Mutating an antibody Fv against SMYD2

The target was the N-lysine methyltransferase SMYD2 from Myotis brandtii.

Target sequence, possibly one domain of the protein: MCGHFPQDKAKVKIRKLNDPPKAEAIRDMVRYARNVIEEFRRAKHYKYILDSWGEFTCMSELLEICELSQEKMSSVFEDSNVYMLHMMYQAMGVCLYIQDWEGALRYGQKIIKPYR

Starting Fv, with heavy (H:) and light (L:) chains each numbered sequentially: VH: QVQLVQSGAEVKKPGSSVKVSCKASGGIYNLPKLGWVRQAPGQGLEWVGSVFPSVGVPNYARKFQGRVTITADKSSNIAYMELTSLRFEDTAVYYCARVESGLSSSSRGKRYAVMDVWGQGTTVTVSS VL: QSALTQPPSASGSPGQSVTISCTGTYNDDGYYEYISWYQQHAGKVPKLMIFENSKRPSGVPDRFSGSKSGNTASLTVSGLQAEDEADYYCSSYVTSTYTFVFGGGTKLTVL

The predicted pose of the binder on its target:
Amino acid sequence: MCGHFPQDKAKVKIRKLNDPPKAEAIRDMVRYARNVIEEFRRAKHYKYILDSWGEFTCMSELLEICELSQEKMSSVFEDSNVYMLHMMYQAMGVCLYIQDWEGALRYGQKIIKPYR
Amino acid sequence: QVQLVQSGAEVKKPGSSVKVSCKASGGIYNLPKLGWVRQAPGQGLEWVGSVFPSVGVPNYARKFQGRVTITADKSSNIAYMELTSLRFEDTAVYYCARVESGLSSSSRGKRYAVMDVWGQGTTVTVSS
Amino acid sequence: QSALTQPPSASGSPGQSVTISCTGTYNDDGYYEYISWYQQHAGKVPKLMIFENSKRPSGVPDRFSGSKSGNTASLTVSGLQAEDEADYYCSSYVTSTYTFVFGGGTKLTVL
């Protein structure tokens, strides 16, 4: 249900700050973001398939991962950044599955904002 | 049954860093989440932070933000907690613990989490 | 945020019951919803005794019971035994920040 996200051609967008991040910090955060996305996809597929009774528990932990990774990335990336949008899409999907309609609406509004 | 084994005691100078390891029987990827808790001599338990070992996403208590790094190394199957700029008040026993969570049977999907398996602890002493 | 408040000590004689309280809120519109309790003997690691306010892990005797009413959780130890002498900590998981909070601990003495 999660994971489909058109991100191939989107530019990496950097959060505008009074003291903008150095090139090394940007490079490090891109590496971190790519690693989280890859490992999240693997963890969802492999680890939580085996936890049959804890299905909602697995989904709640996925939401936590999405939100914590966004918090860390937000020190460098704007909400319109492709990595931020990816984790917002994942978070919205988890919210829909666990019937957190308020959360799903919040993420949907955040995802649409850059395209208006 | 999961067992958590930690690295040995450390004596450190103020201003230095310490890196405590935690190894799980059967590997760290069998853990849904790993937490770190410390206890200063004669004091209570204090949460330091946690990590999802499979994805490497950490969370830190605000008090330690900027000084602590919690990681999980896939190649060695070991988790680490590193605390920098050590102060005398960082003298404590540092525990790693398996974090288990679930949704309550009550409505709205409210979630709980607990630490149900604990490592033996690592004593860190910060002394001149 | 509010801390979890426990009395610093409690005591009872063998065979009696003792109740330890844990009180707290986080902001005006919430309680710590689910409380867990940990037992720690001197020099030993903590052990989970109660989770989800009132549930016991496998291997914890039923003389340890938990309850919660409003912003106050309670751990009751009935049929007190000498080996129950330990420190007891309440704890909660704050889902808005994904953080753990511990109470200050209660030293239980068996007289």

Every structure and binding outcome here came from prediction, and nothing was measured.

For the H:V57->H variant, binding to the target probably deteriorated sharply relative to the starting design. In CDR-H2, H:V57 had rested against V36 and L68, two hydrophobic helix residues of the target. With histidine there, the Fv had no reliable predicted pose, so there were no new contacts to read. A larger, more polar ring may have been a bad fit for that greasy patch. The starting design remained the reference, the best design so far and the base for the next mutation.

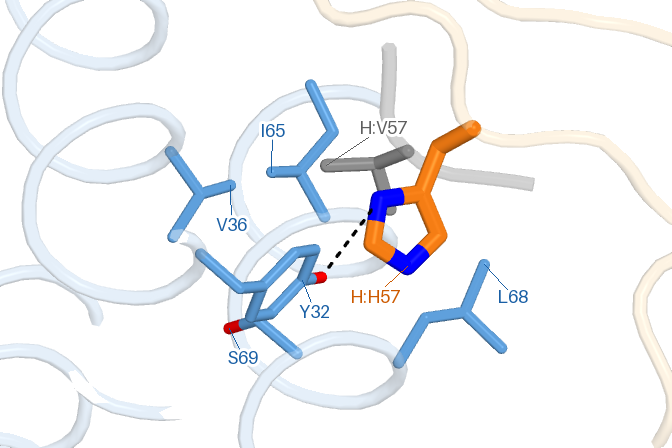
H:V57->H, with the old side chain in gray, the new one in orange, and target residues Y32, V36, I65, L68 and S69 in blue. Each close-up shows one of several predicted models, with close polar atoms joined by dashes; the discussion ignores those that don't recur across predictions.

Next came H:F52->R, also in CDR-H2: likely a far poorer binder than the reference. The phenylalanine had lain against the target's E61, E64 and I65, whereas the arginine variant could not be placed with confidence. Arginine might seem a natural partner for glutamates, but they also have nonpolar stems that a flat ring can cover. Losing that fit, along with the contact to I65, plausibly cost more than the charge could repay. The phenylalanine stayed.

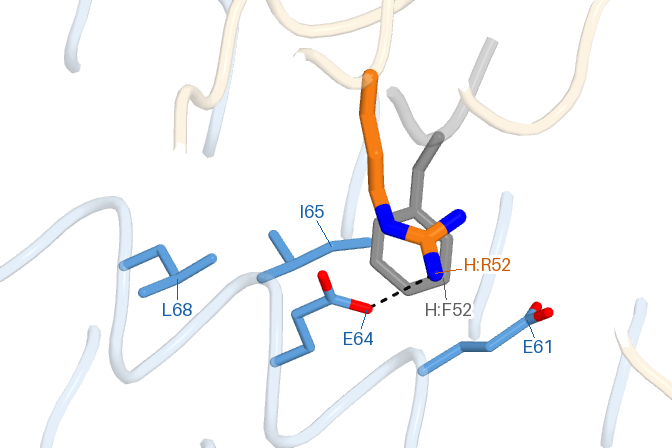
H:F52->R beside target residues E61, E64, I65 and L68.

When introduced into CDR-H3, H:S101->Q improved predicted binding. The serine had hydrogen-bonded to the target's E61. The glutamine packed against E61 and reached E64 with a hydrogen bond, and the Fv shifted on the target. A longer side chain ending in an amide can offer both a packing surface and a donor to a carboxylate, which probably suited this acidic stretch of helix. This variant became the reference.

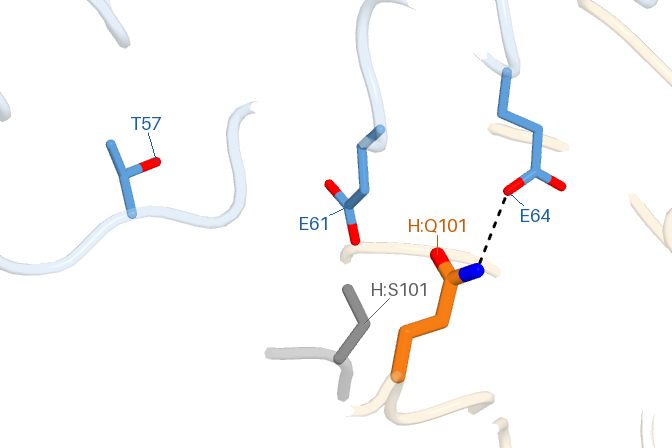
H:S101->Q with target residues T57, E61 and E64.

With H:G56->A swapped in, the Fv ended up a weaker binder in the prediction. Both glycine and alanine only grazed the target's Y32 from this CDR-H2 position. However, the pose moved, and neighboring H:V57 lost its contact with the target's S69. Glycine allows backbone angles that other residues find costly, so the added methyl group may have disturbed the shape of the loop. The mutation was dropped.

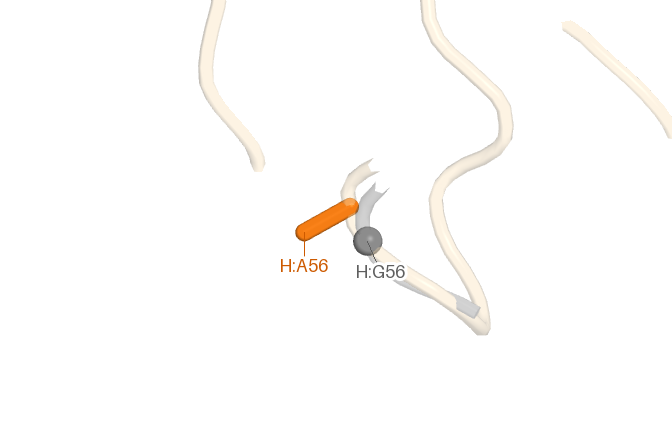
H:G56->A, with no target residue near enough to be drawn.

For the H:L103->D variant, binding probably improved. This CDR-H3 leucine had touched the target's F56 in the starting design, but in the current reference it had no lasting contact. Aspartate formed a hydrogen bond to the target's S60. Adding a negative charge near so many glutamates might look risky, yet the local partner was a serine, which can donate to a carboxylate. The gain likely came from replacing an idle hydrophobic group with a polar one that had a partner. The mutation joined H:S101->Q in the reference.

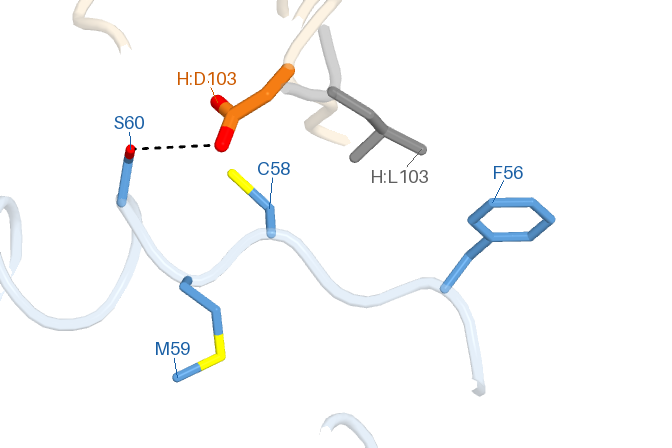
H:L103->D with target residues F56, C58, M59 and S60.

L:Y98->V, in CDR-L3, likely made a much poorer binder than the reference. The tyrosine had packed along the target's E64, E67 and L68 and hydrogen-bonded to E67. The valine variant gave no trustworthy pose. Valine is much shorter and has no hydroxyl, so it presumably could neither cover the same stretch of helix nor replace the bond. The reference kept its tyrosine.

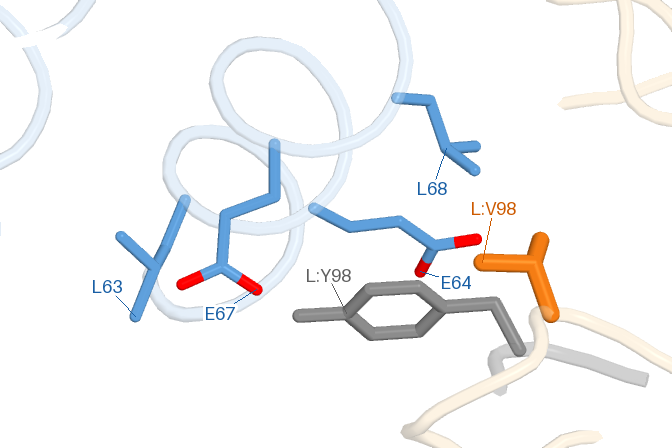
L:Y98->V laid onto the reference pose, with target residues L63, E64, E67 and L68.

Introducing H:F52->Y impaired predicted binding. Like phenylalanine, the tyrosine sat against the target's E61, E64 and I65, and it added a contact with L68 and a hydrogen bond to E64. Elsewhere, though, H:V57 came away from the target's V36. Making room for the hydroxyl may have disrupted that hydrophobic contact, and the new bond evidently did not compensate. Together with the arginine result, this suggested that the site preferred a plain nonpolar ring. H:F52 was retained.

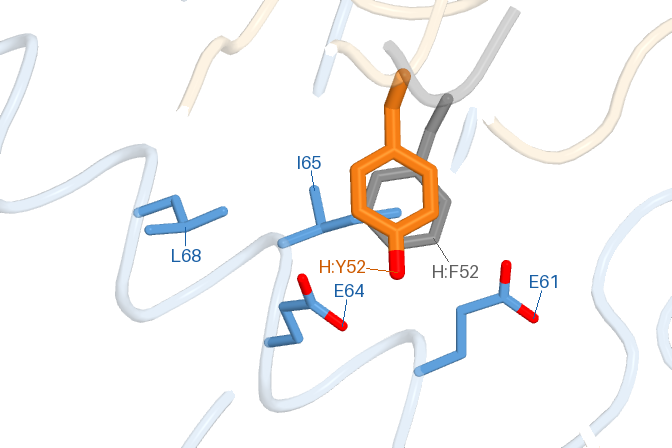
H:F52->Y beside target residues E61, E64, I65 and L68.

Swapping in H:P32->G left the Fv a weaker predicted binder. The proline, in CDR-H1, had only brushed the target's E61, and the glycine made no consistent contact. So small a loss hardly explained the result. One possibility was that proline stiffened the loop next to H:K33, the lysine that paired with the target's E64, while glycine let it move. The reference was unchanged.

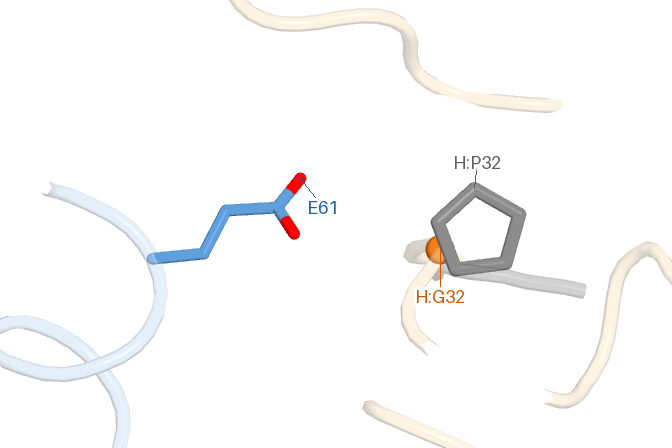
H:P32->G near target residue E61.

For the L:Y98->E variant, binding probably deteriorated severely. In place of the tyrosine's packing on the target's E64, E67 and L68 and its hydrogen bond to E67, there was no dependable pose to inspect. Glutamate would have brought a negative charge up to acidic side chains, inviting repulsion. Since neutral valine had also fared badly, losing the tyrosine itself was probably a large part of the problem. This mutation was discarded too.

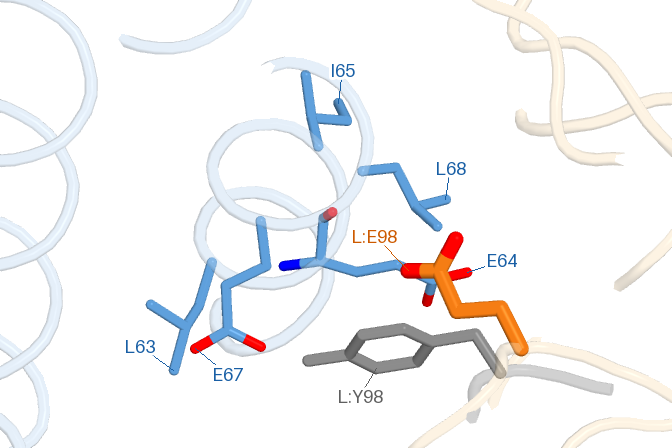
L:Y98->E laid onto the reference pose, with target residues L63, E64, I65, E67 and L68.

Then came H:P58->T in CDR-H2: likely a better binder than the reference. The proline had lightly touched the target's Y32, L68 and K72, and the threonine kept only a faint contact with L68. The contacts did not account for the gain. Removing proline's backbone constraint may have helped the flanking H:V57 and H:N59 settle against the target. The threonine was carried into the new reference.

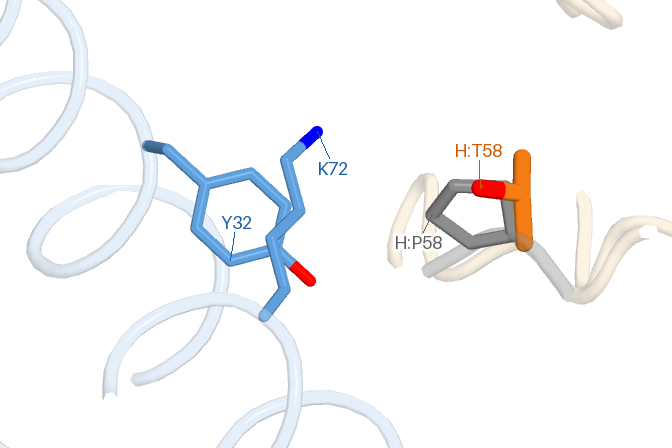
H:P58->T with target residues Y32 and K72.

When introduced into this binder, H:S54->G had no clear effect on predicted binding. Serine and glycine alike sat at the fringe of the interface in CDR-H2, just skimming the target's E39. The hydroxyl apparently contributed little there. With nothing gained, the reference kept the serine.

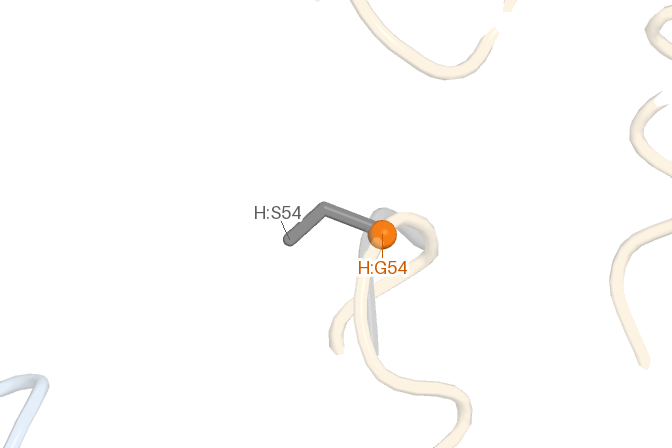
H:S54->G, with no target residue within drawing range.

With H:N59->I swapped in, the Fv ended up a far weaker predicted binder. The CDR-H2 asparagine had packed against the target's L68, and isoleucine did the same, a pairing that looked attractive on hydrophobicity alone. But the pose shifted, and over in CDR-H3, H:Q101 lost its contact with the target's C58. The branched side chain may have been the wrong shape for the space, moving the Fv at the expense of contacts elsewhere. The asparagine stayed.

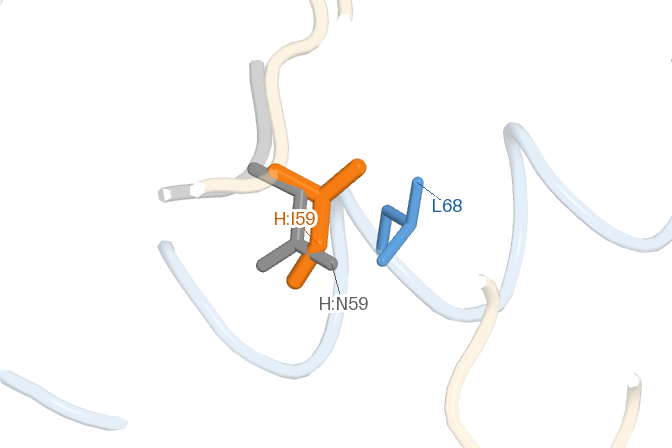
H:N59->I beside target residue L68.

For L:Y98->V, now made on the reference containing H:T58, binding probably deteriorated again. This time there was a pose to read, though a shifted one. Valine still touched the target's E64 and L68, but both the packing and the hydrogen bond with E67 were gone. H:R111 gained a contact with E64, while H:D103 lost its bond to S60. This supported the idea that tyrosine's reach to E67 helped hold the whole Fv in position, and the mutation was again set aside.

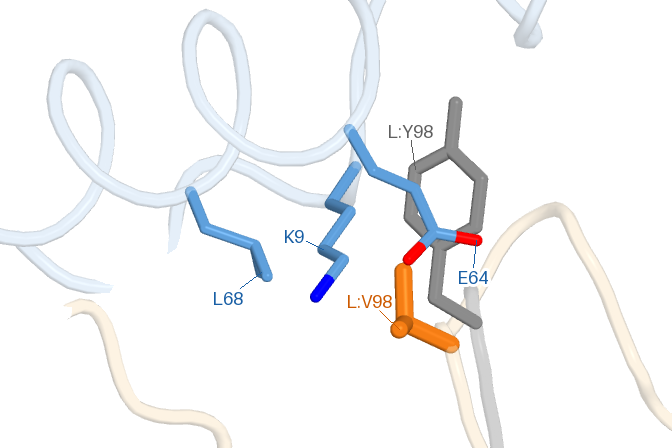
L:Y98->V with the reference binder laid onto the variant's pose, showing target residues K9, E64 and L68.

H:T58->V gave a binder likely on par with the reference. Valine has nearly the shape of threonine without the hydroxyl, and both made only glancing contact with the target's L68. The earlier gain at this position therefore probably came from removing proline or adding a small branched side chain, rather than from hydrogen bonding by the hydroxyl. The threonine was kept.

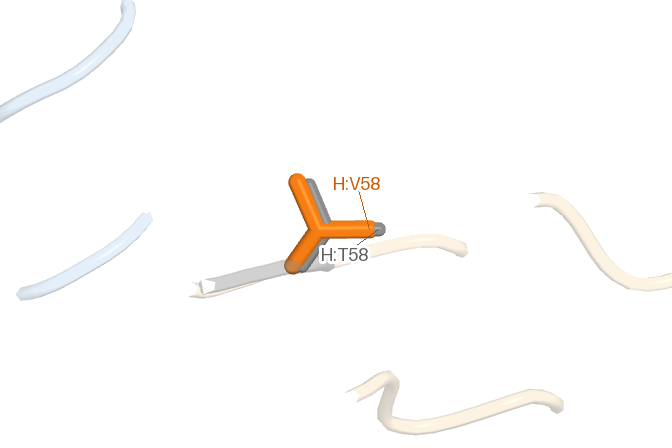
H:T58->V, with no target residue close enough to appear.

The best design overall was H:P58->T + H:S101->Q + H:L103->D. It was predicted to bind far better than the starting Fv, with a confidently modelled interface.

Its sequence: VH: QVQLVQSGAEVKKPGSSVKVSCKASGGIYNLPKLGWVRQAPGQGLEWVGSVFPSVGVTNYARKFQGRVTITADKSSNIAYMELTSLRFEDTAVYYCARVEQGDSSSSRGKRYAVMDVWGQGTTVTVSS VL: QSALTQPPSASGSPGQSVTISCTGTYNDDGYYEYISWYQQHAGKVPKLMIFENSKRPSGVPDRFSGSKSGNTASLTVSGLQAEDEADYYCSSYVTSTYTFVFGGGTKLTVL

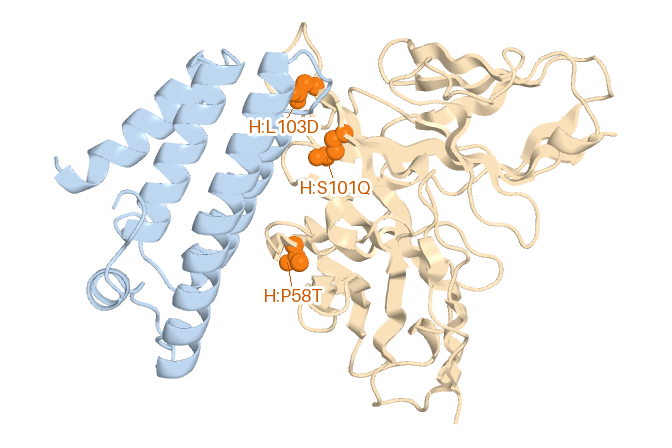
The final complex, with the target in pale blue, the binder in pale orange, and the side chains that differ from the start as orange spheres.

The predictions favored a binder that combined close nonpolar packing with well-placed polar groups along the target helix running from M59 to S69. They favored phenylalanine at H:52 over E61, E64 and I65, a small hydrophobic valine at H:57 against V36, I65 and L68, and asparagine at H:59 beside L68. At L:98 they favored tyrosine, long enough to lie along the helix and bond to E67. In CDR-H3, the final model had glutamine at H:101 bonding to E61 and E64, and aspartate at H:103 bonding to S60 and the backbone of M59 and S60.

Other contacts in that model went untested by mutation. These were the salt bridges from H:K33 to E64 and from framework H:K74 to E39, the hydrogen bonds from L:Y93 to E64 and from H:R111 to the S60 backbone, and the packing of H:V55 on E39 and I65.

At the edges, the predictions favored keeping H:P32 and H:G56, preferred threonine or valine to proline at H:58, and accepted serine or glycine at H:54. They argued against larger or more polar side chains at H:52 and H:57, a shorter or acidic one at L:98, and isoleucine at H:59, even where charge or hydrophobicity made the swap look like a good match.